The target was GlpE, a thiosulfate sulfurtransferase from Proteus mirabilis. The site addressed by the antibody Fv combined the target's N-terminus, acidic loops and exposed hydrophobic side chains.

Target: MDSFQFLSVEQAYQFWVSQSAILVDVRDPQSYRLGHATGAFHLTNDTLNQFLQDADFDVPVMVMCYHGHSSQGAAQYLVNMGFETVYSINGGFEAWLREFPQAITSLQ

Starting Fv: VH: QVQLVQSGAEVKKPGASVKVSCKASGYNFTESNMHWVRQAPGQGLEWMGRIVVYAGKTKYAPRLQDRVTMTRDTSTSTVYMELSSLRSEDTAVYYCARGRLNSGSKLYWGQGTTVTVSS VL: DVVMTQSPLSLPVTLGQPASISCKSSQSLLDPDGKTYLNWFQQRPGQSPRRLIYEASNRDSGVPDRFSGSGSGTDFTLKISRVEAEDVGVYYCMQSLQYPLTFGQGTRLEIK

In silico complex, binder last:
């Protein structure tokens, strides 16, 4: 069975710094607006079709939720769509905010 | 049980094209990608490319990208590899492979299709 | 392209003895995810390829424990602790870190 992989928040940051992976955020709109990892694409039911149409399926995708649990379902969905490499970020946005506050954007 | 059944052997002249099919069964066809790998007689393995079956998007080896086309037909659960402008060095066994080459996911291979290019 | 270089290209082995195959990559196969994207394949006479090892050292399902992979960075080794008659065939390393995916030249293992 094809499956997503786990990624620490520190490993996710290395991908983010090198711009070698796509970071998607699956949290609700209010949480995303209040603060998200800079450059994260907000993946929602409304944006999913466009994301799939535009994606390079060979670029790794890192999926972030708030705590690292609900991102696993989204990560598995992307694997099933044919993305070559998909990660769920352990600790989610909570860990990112704690470790990398300089890499946060707010839309308020 | 996952099974990949490829089309039969082909004999072609230089300059022609060949289209090899790979019919999949035993899994949800669009939920796994397909690779093509070839092997010339007495030679090693060469990766040719990969198709994302869900979206139909492809990635090809650069030295073949001008001549190779990969497509799929979801109604028949079949992936195709077409190689044009054939040369004698394209004589090989062509394999389809289902799965991910970059992870521990289970790999399944077709039986191979021999393509012979001779004048 | 990442060049994969195997040695030896021909490996005659006495039944029951160990065998070792070397593979070198032209660049590191370590990814930021902490994994090393080096794979080993076996191709028995007349058969399709079969993966033995992924991520440098993980045996694929159904692969006997006499097969082991090791190495890091650019230098990798496949070992067979005791060669059996069914092990005859050609062994390939392959990198899966970046496209195009590339194989080594192959090592032909034969029983003396």
């Amino acid at each position: 069975m094809d499956s997503f992989q786990f990624l620490s928040v520190e490993q996710a940051y290395q991908f983010w710094v090198s711009q070698s992976a796509i970071l998607v955020d699956v949290r609700d709109p209010q949480s995303y607006r209040l603060g998200h990892a800079t450059g994260a694409f907000h993946l929602t039911n409304d944006t999913l079709n466009q994301f799939l149409q535009d994606a390079d399926f060979d670029v790794p995708v890192m999926v972030m939720c708030y705590h690292g649990h609900s991102s696993q379902g989204a990560a598995q969905y992307l694997v099933n769509m044919g993305f070559e490499t998909v990660y769920s970020i352990n600790g989610g946005f909570e860990a990112w905010l704690r470790e990398f506050p300089q890499a946060i954007t707010s839309l308020q | 049980q996952v099974q990949l059944v490829q089309s039969g052997a082909e004999v072609k002249k230089p300059g022609a094209s060949v289209k090899v099919s790979c019919k999949a069964s035993g899994y949800n066809f669009t939920e796994s990608n397909m690779h093509w790998v070839r092997q010339a007689p007495g030679q090693g393995l060469e990766w040719m490319g990969r198709i994302v079956v869900y979206a139909g998007k492809t990635k090809y080896a650069p030295r073949l990208q001008d001549r190779v086309t990969m497509t799929r037909d979801t109604s028949t659960s079949t992936v195709y590899m077409e190689l044009s402008s054939l040369r004698s060095e394209d004589t090989a066994v062509y394999y389809c492979a289902r799965g991910r080459l970059n992870s521990g996911s289970k790999l399944y291979w077709g039986q191979g299709t021999t393509v012979t290019v001779s004048s | 392209d990442v060049v994969m270089t195997q040695s030896p290209l021909s490996l005659p082995v006495t039944l029951g003895q160990p065998a070792s195959i070397s593979c070198k990559s032209s660049q590191s196969l370590l990814d930021p995810d902490g994994k090393t994207y080096l794979n080993w394949f076996q191709q028995r006479p007349g058969q399709s390829p079969r993966r033995l090892i992924y991520e440098a050292s993980n045996r694929d399902s159904g692969v006997p424990d006499r097969f082991s992979g090791s190495g890091s960075g650019t230098d990798f080794t496949l070992k067979i602790s005791r060669v059996e008659a069914e092990d005859v065939g050609v062994y390939y390393c392959m990198q899966s870190l970046q496209y195009p995916l590339t194989f080594g030249q192959g090592t032909r293992l034969e029983i003396k």

All structures and outcomes were computed, and none was checked by experiment. Numbering is sequential along each chain, not by an antibody scheme. Binder residues are marked heavy or light; unmarked residues belong to the target. The baseline is the best design so far.

## Step 1: CDR-L1

Light D31R came out ahead in the prediction and became the baseline. The aspartate had only grazed F15 and Y87, whereas arginine hydrogen-bonded to T85. Its length and positive charge probably suited this acidic surface better.

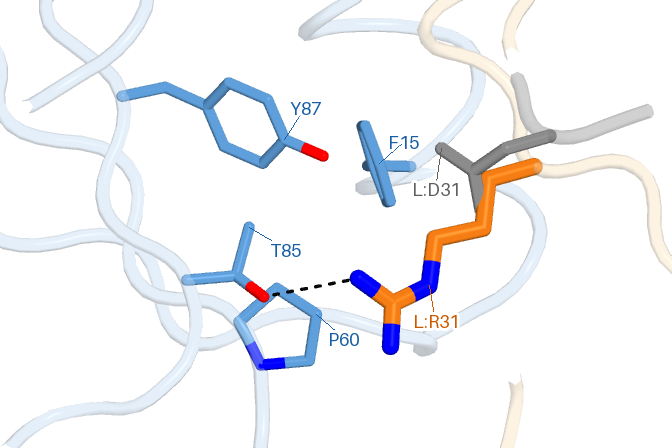
Light D31R, with the old side chain gray, the new one orange, and target F15, P60, T85 and Y87 blue. These views use one predicted model apiece and draw its polar contacts as dashes; the text follows the consensus of the predictions, so the two can differ.

## Step 2: CDR-H2 and light framework

Heavy Y54D/light Y54V ranked level with the baseline and was not kept. Aspartate gave up most of the heavy tyrosine's packing against M81, suggesting that this contact mattered little. The light framework position made no consistent contact either way.

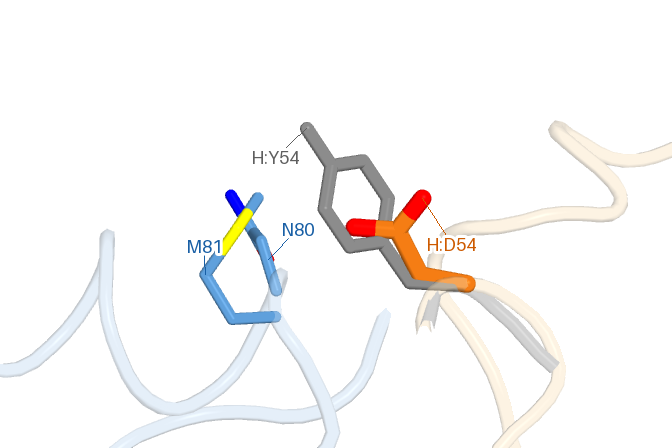
Heavy Y54D beside target N80 and M81.

## Step 3: CDR-H3 and CDR-L3

Heavy L101S/light Y99F ranked slightly higher and was carried forward. Where leucine had brushed E84, serine hydrogen-bonded to it through backbone and side chain. Phenylalanine lost tyrosine's bond to E84 but packed against both D58 and E84. Neither replacement could be credited alone.

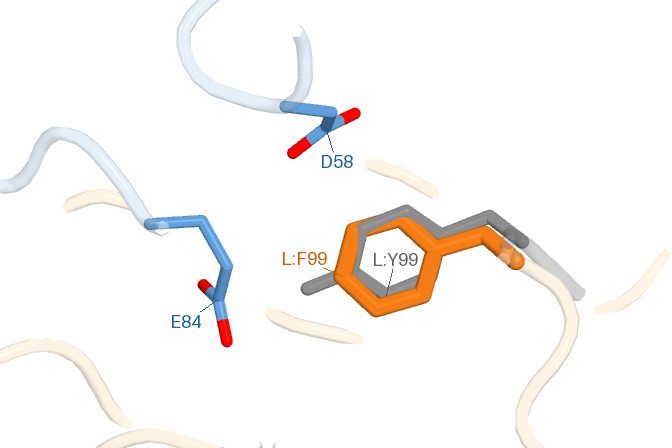
Light Y99F with target D58 and E84.

## Step 4: Heavy CDRs and CDR-L1

Heavy E31F/heavy Y54F/heavy S101F/light R31L was computed to be neutral and was set aside. Packing on N80 and M81 survived, but heavy 101 lost its bonds to E84 and light 31 its bond to T85. New bonds to E84 from heavy N33 and heavy N102 may have compensated.

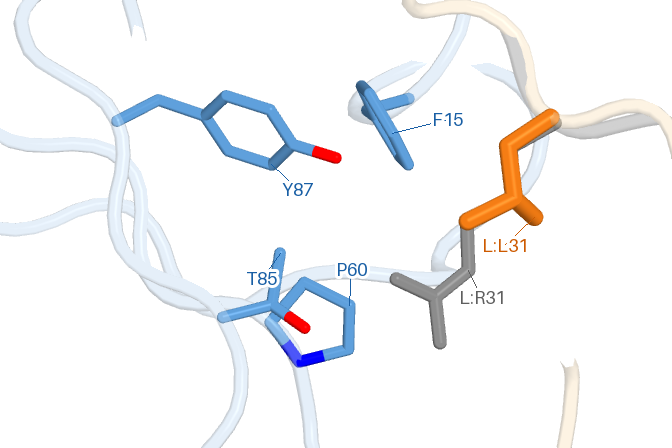
Light R31L near target F15, T85 and Y87.

## Step 5: CDR-H1 and CDR-H3

Heavy T30L/heavy G104N left the ranking, and the baseline, unchanged. Both positions were peripheral: leucine skimmed N80 as threonine had, and asparagine just reached D2 and S3, where glycine had made no steady contact.

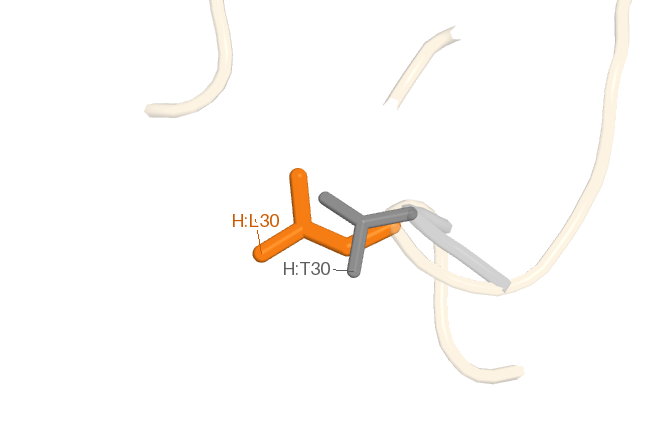
Heavy T30L, with no target residue near enough to draw.

## Step 6: CDR-H2

Heavy V52A ranked about the same and was not adopted. The smaller alanine still packed against F57 and also met G82. Heavy A55 gained packing on F57 while heavy R50 lost its salt bridge to D58, changes that may have offset each other.

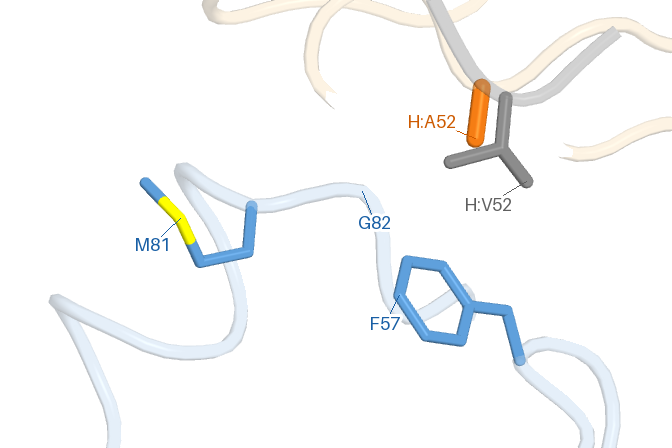
Heavy V52A with target F57, M81 and G82.

## Step 7: CDR-H2

Heavy A55I/heavy K57E came out far behind and was rejected. Alanine had lightly touched F57, while lysine had lain against that ring and hydrogen-bonded to the backbone of L52, Q53 and A55. The new complex could not be placed reliably. Glutamate cannot donate those bonds and might be repelled by nearby acids, although crowding by isoleucine was also possible.

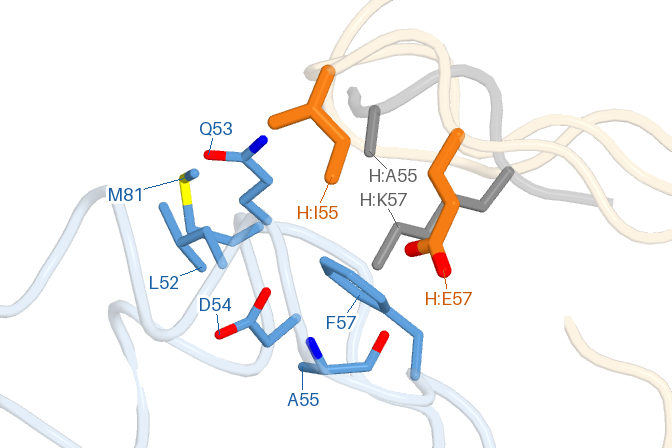
Heavy A55I/heavy K57E near target L52, Q53, A55 and F57.

## Step 8: CDR-H2

The prediction was indifferent to heavy Y54K, so the baseline stood. Tyrosine had contacted L52 and M81, and lysine retained only M81. An aromatic ring therefore appeared unnecessary here.

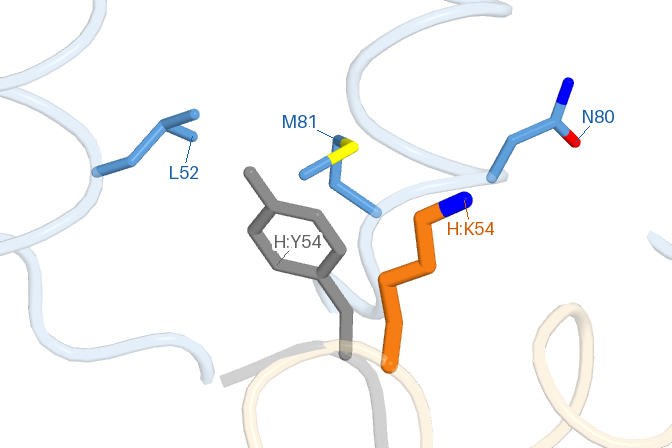
Heavy Y54K beside target L52, N80 and M81.

## Step 9: CDR-H3 and CDR-L1

Heavy R100H/heavy S105H/light R31M/light K35G was computed to be unfavorable and was dropped. Heavy H100 hydrogen-bonded to D2 but lacked arginine's salt bridge, and heavy H105 traded serine's bond to D2 for one to the M1 backbone. The light replacements removed bonds to T85 and Q5. Losing three positive charges against an acidic target was a plausible cause.

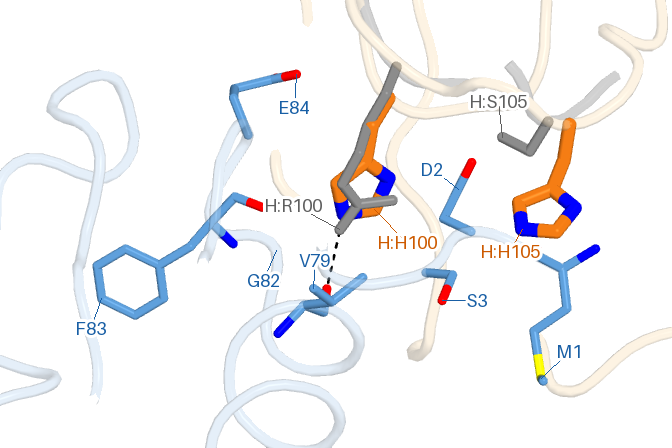
Heavy R100H/heavy S105H among target M1, D2, V79, F83 and E84.

## Step 10: CDR-H2 and CDR-L3

Heavy Y54R/light F99Y ranked alongside the baseline and was not retained. Arginine kept the M81 packing and added a bond to the N80 backbone. Tyrosine exchanged phenylalanine's E84 packing for a bond to D58. Together, these polar contacts brought no evident gain.

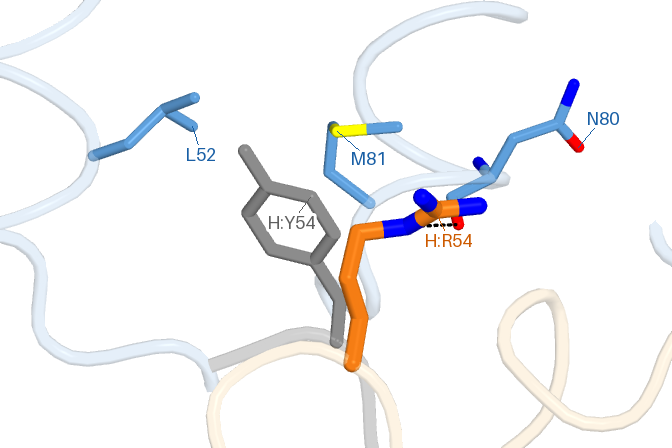
Heavy Y54R with target L52, N80 and M81.

## Step 11: CDR-H2 and CDR-L3

Heavy Y54F/light F99Y made no appreciable difference, and the baseline held. Phenylalanine preserved the packing on M81, though not on L52, and light Y99 again bonded to D58. Both positions seemed to accept either ring.

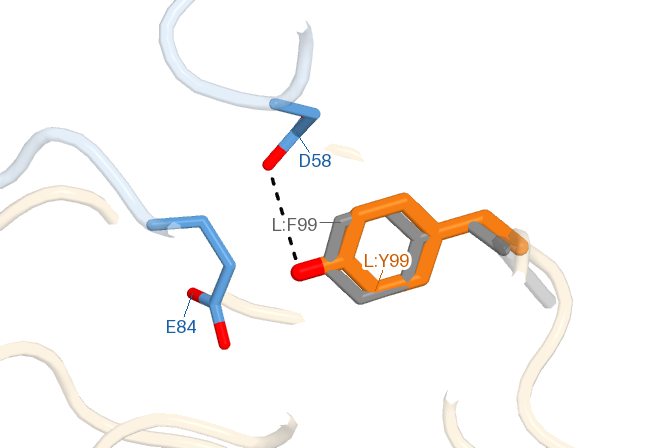
Light F99Y beside target D58 and E84.

## Step 12: CDR-H3

Heavy N102S was neutral in the prediction and was not kept. Serine maintained asparagine's bond to T85 and added bonds to E84, while packing on G82 by heavy N33 and on D2 by heavy S105 disappeared. More hydrogen bonds did not mean a higher rank.

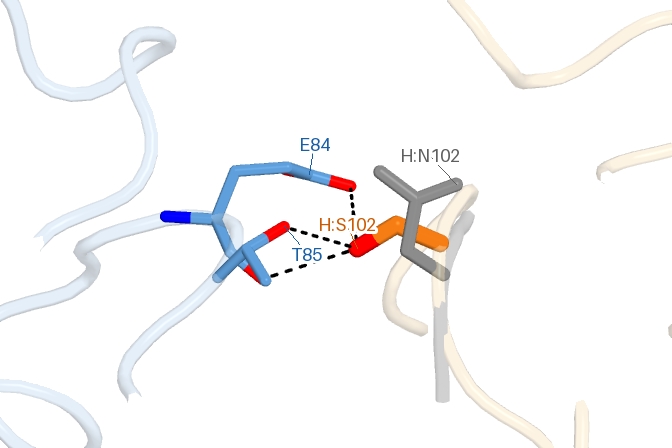
Heavy N102S with target E84 and T85.

## Step 13: CDR-H2 and CDR-H3

Heavy V52A/heavy A55V/heavy T58K/heavy N102S came out slightly ahead and became the baseline. Heavy V55 turned a marginal contact with F57 into packing, and heavy A52 stayed on that ring. Heavy K58, like the threonine, made no steady contact, and heavy S102 lost the T85 bond. Elsewhere, heavy K59 gained a salt bridge to D56 and heavy N33 a bond to E84. A better fit around F57 or the added charge may have helped, but the effects were not separated.

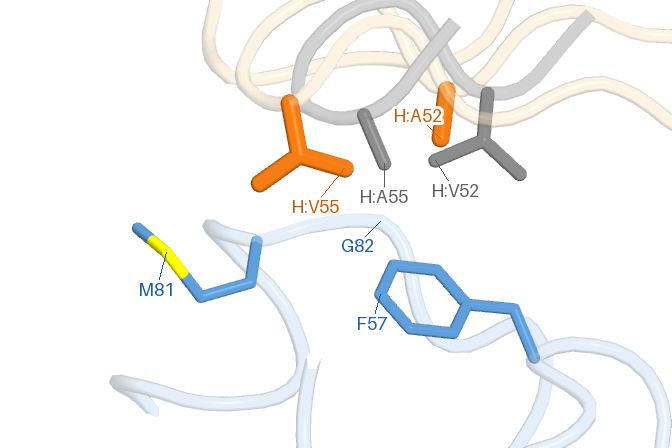
Heavy V52A/heavy A55V near target F57, M81 and G82.

## Step 14: CDR-L1

Light R31N ranked far lower and was discarded. Asparagine still packed on F15 but bonded to Y87 instead of T85, and light P32 lost contact with Q14. Reduced reach and charge may have contributed. The contacts did not explain so large a fall, however, since leucine had been tolerated within step 4.

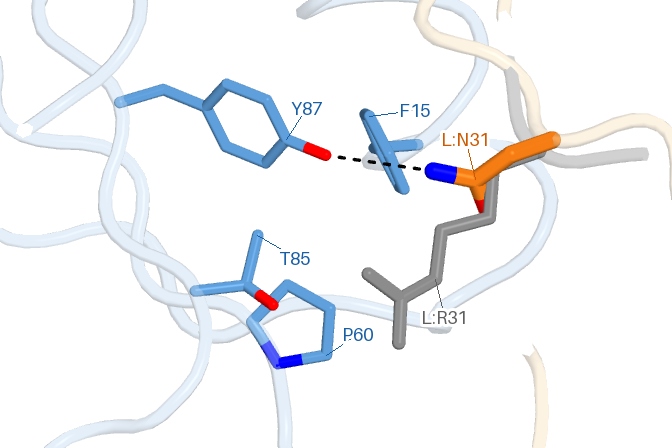
Light R31N with target F15, T85 and Y87.

## Step 15: CDR-H2, CDR-H3 and CDR-L3

Heavy A52V/heavy Y54R/heavy S101R/light F99Y fell slightly behind and was not adopted. Valine added packing on G82, heavy R54 bonded to the N80 backbone, and tyrosine bonded to D58. Heavy R101 replaced serine's side-chain bond to E84 with a salt bridge. Heavy N33 and heavy R100 lost packing on G82 and E84 respectively, so the larger side chains may have disturbed their neighbors.

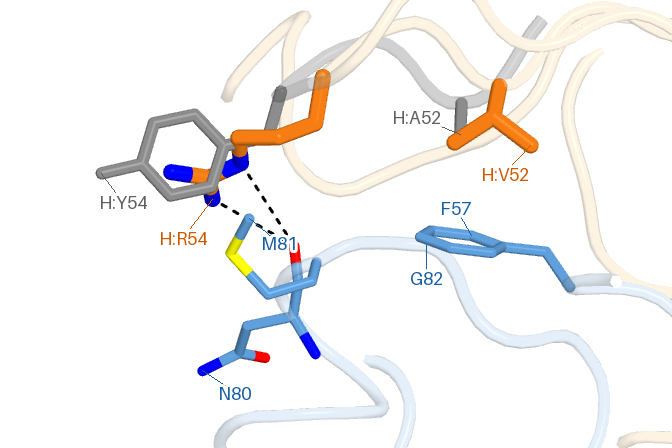
Heavy A52V/heavy Y54R beside target F57, N80, M81 and G82.

## Step 16: CDR-H1, CDR-L1 and CDR-L3

Heavy E31T/light P32T/light D33V/light F99R was computed to be unfavorable, leaving the baseline in place. Heavy T31 kept the N80 packing, light T32 added bonds to S18 and S20, and light R99 formed salt bridges with D58 and E84. Valine, however, lost aspartate's bonds to Q11 and Y87, and CDR-L1 also lost those to T85 and Q5. Disruption of this network probably outweighed the gains.

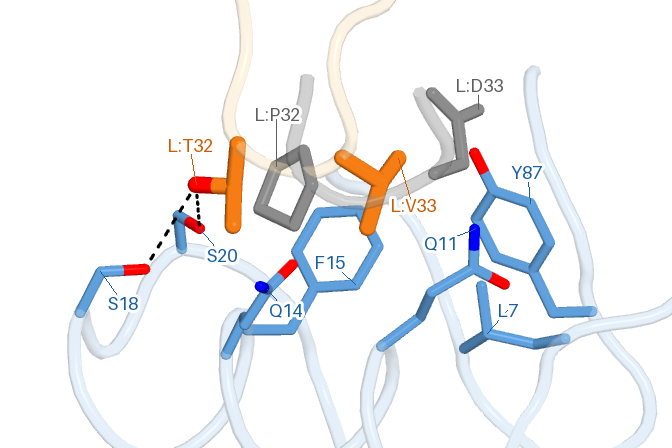
Light P32T/light D33V among target Q11, Q14, F15, S18, S20 and Y87.

## Step 17: CDR-H3 and CDR-L1

Heavy S105H/light K35S ranked lower and was rejected. Histidine bonded to S3 instead of D2, and the short light S35 no longer reached Q5. Step 9 had also altered both positions, suggesting that at least one original residue mattered.

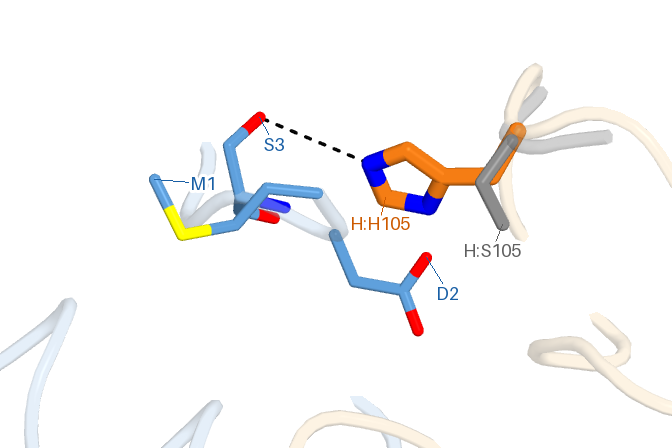
Heavy S105H with target M1, D2 and S3.

## Final design

The best design came from step 13 and ranked far higher than the start. It carried heavy V52A/A55V/T58K/L101S/N102S and light D31R/Y99F, and its interface was predicted with confidence.

Final Fv: VH: QVQLVQSGAEVKKPGASVKVSCKASGYNFTESNMHWVRQAPGQGLEWMGRIAVYVGKKKYAPRLQDRVTMTRDTSTSTVYMELSSLRSEDTAVYYCARGRSSSGSKLYWGQGTTVTVSS VL: DVVMTQSPLSLPVTLGQPASISCKSSQSLLRPDGKTYLNWFQQRPGQSPRRLIYEASNRDSGVPDRFSGSGSGTDFTLKISRVEAEDVGVYYCMQSLQFPLTFGQGTRLEIK

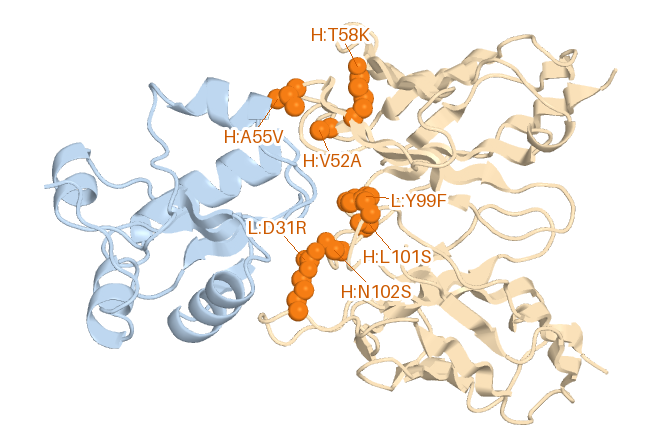
The final complex, with the target pale blue, the binder pale orange and side chains that differ from the start as orange spheres.

## What the predictions favored

The predictions favored positive charges and hydrogen-bond donors facing the target's acids. Heavy R50 and heavy K59 paired with D58, heavy R100 and heavy S105 held D2, and heavy N33 and heavy S101 bonded to E84. Heavy K57 bonded to backbone beside F57, whose ring was met by small hydrophobic residues at heavy 52 and 55. Arginine at light 31 had the clearest individual support, within a loop where light D33 and light K35 supplied further bonds. Heavy 54 tolerated varied chemistry, and light 99 accepted phenylalanine or tyrosine.

The predictions disfavored asparagine at light 31, as well as combinations that reversed the charge of heavy K57, put histidine against the N-terminus while shortening light K35, or stripped CDR-L1 of its hydrogen bonds. Adding contacts at the expense of established ones was not a dependable route to a higher rank.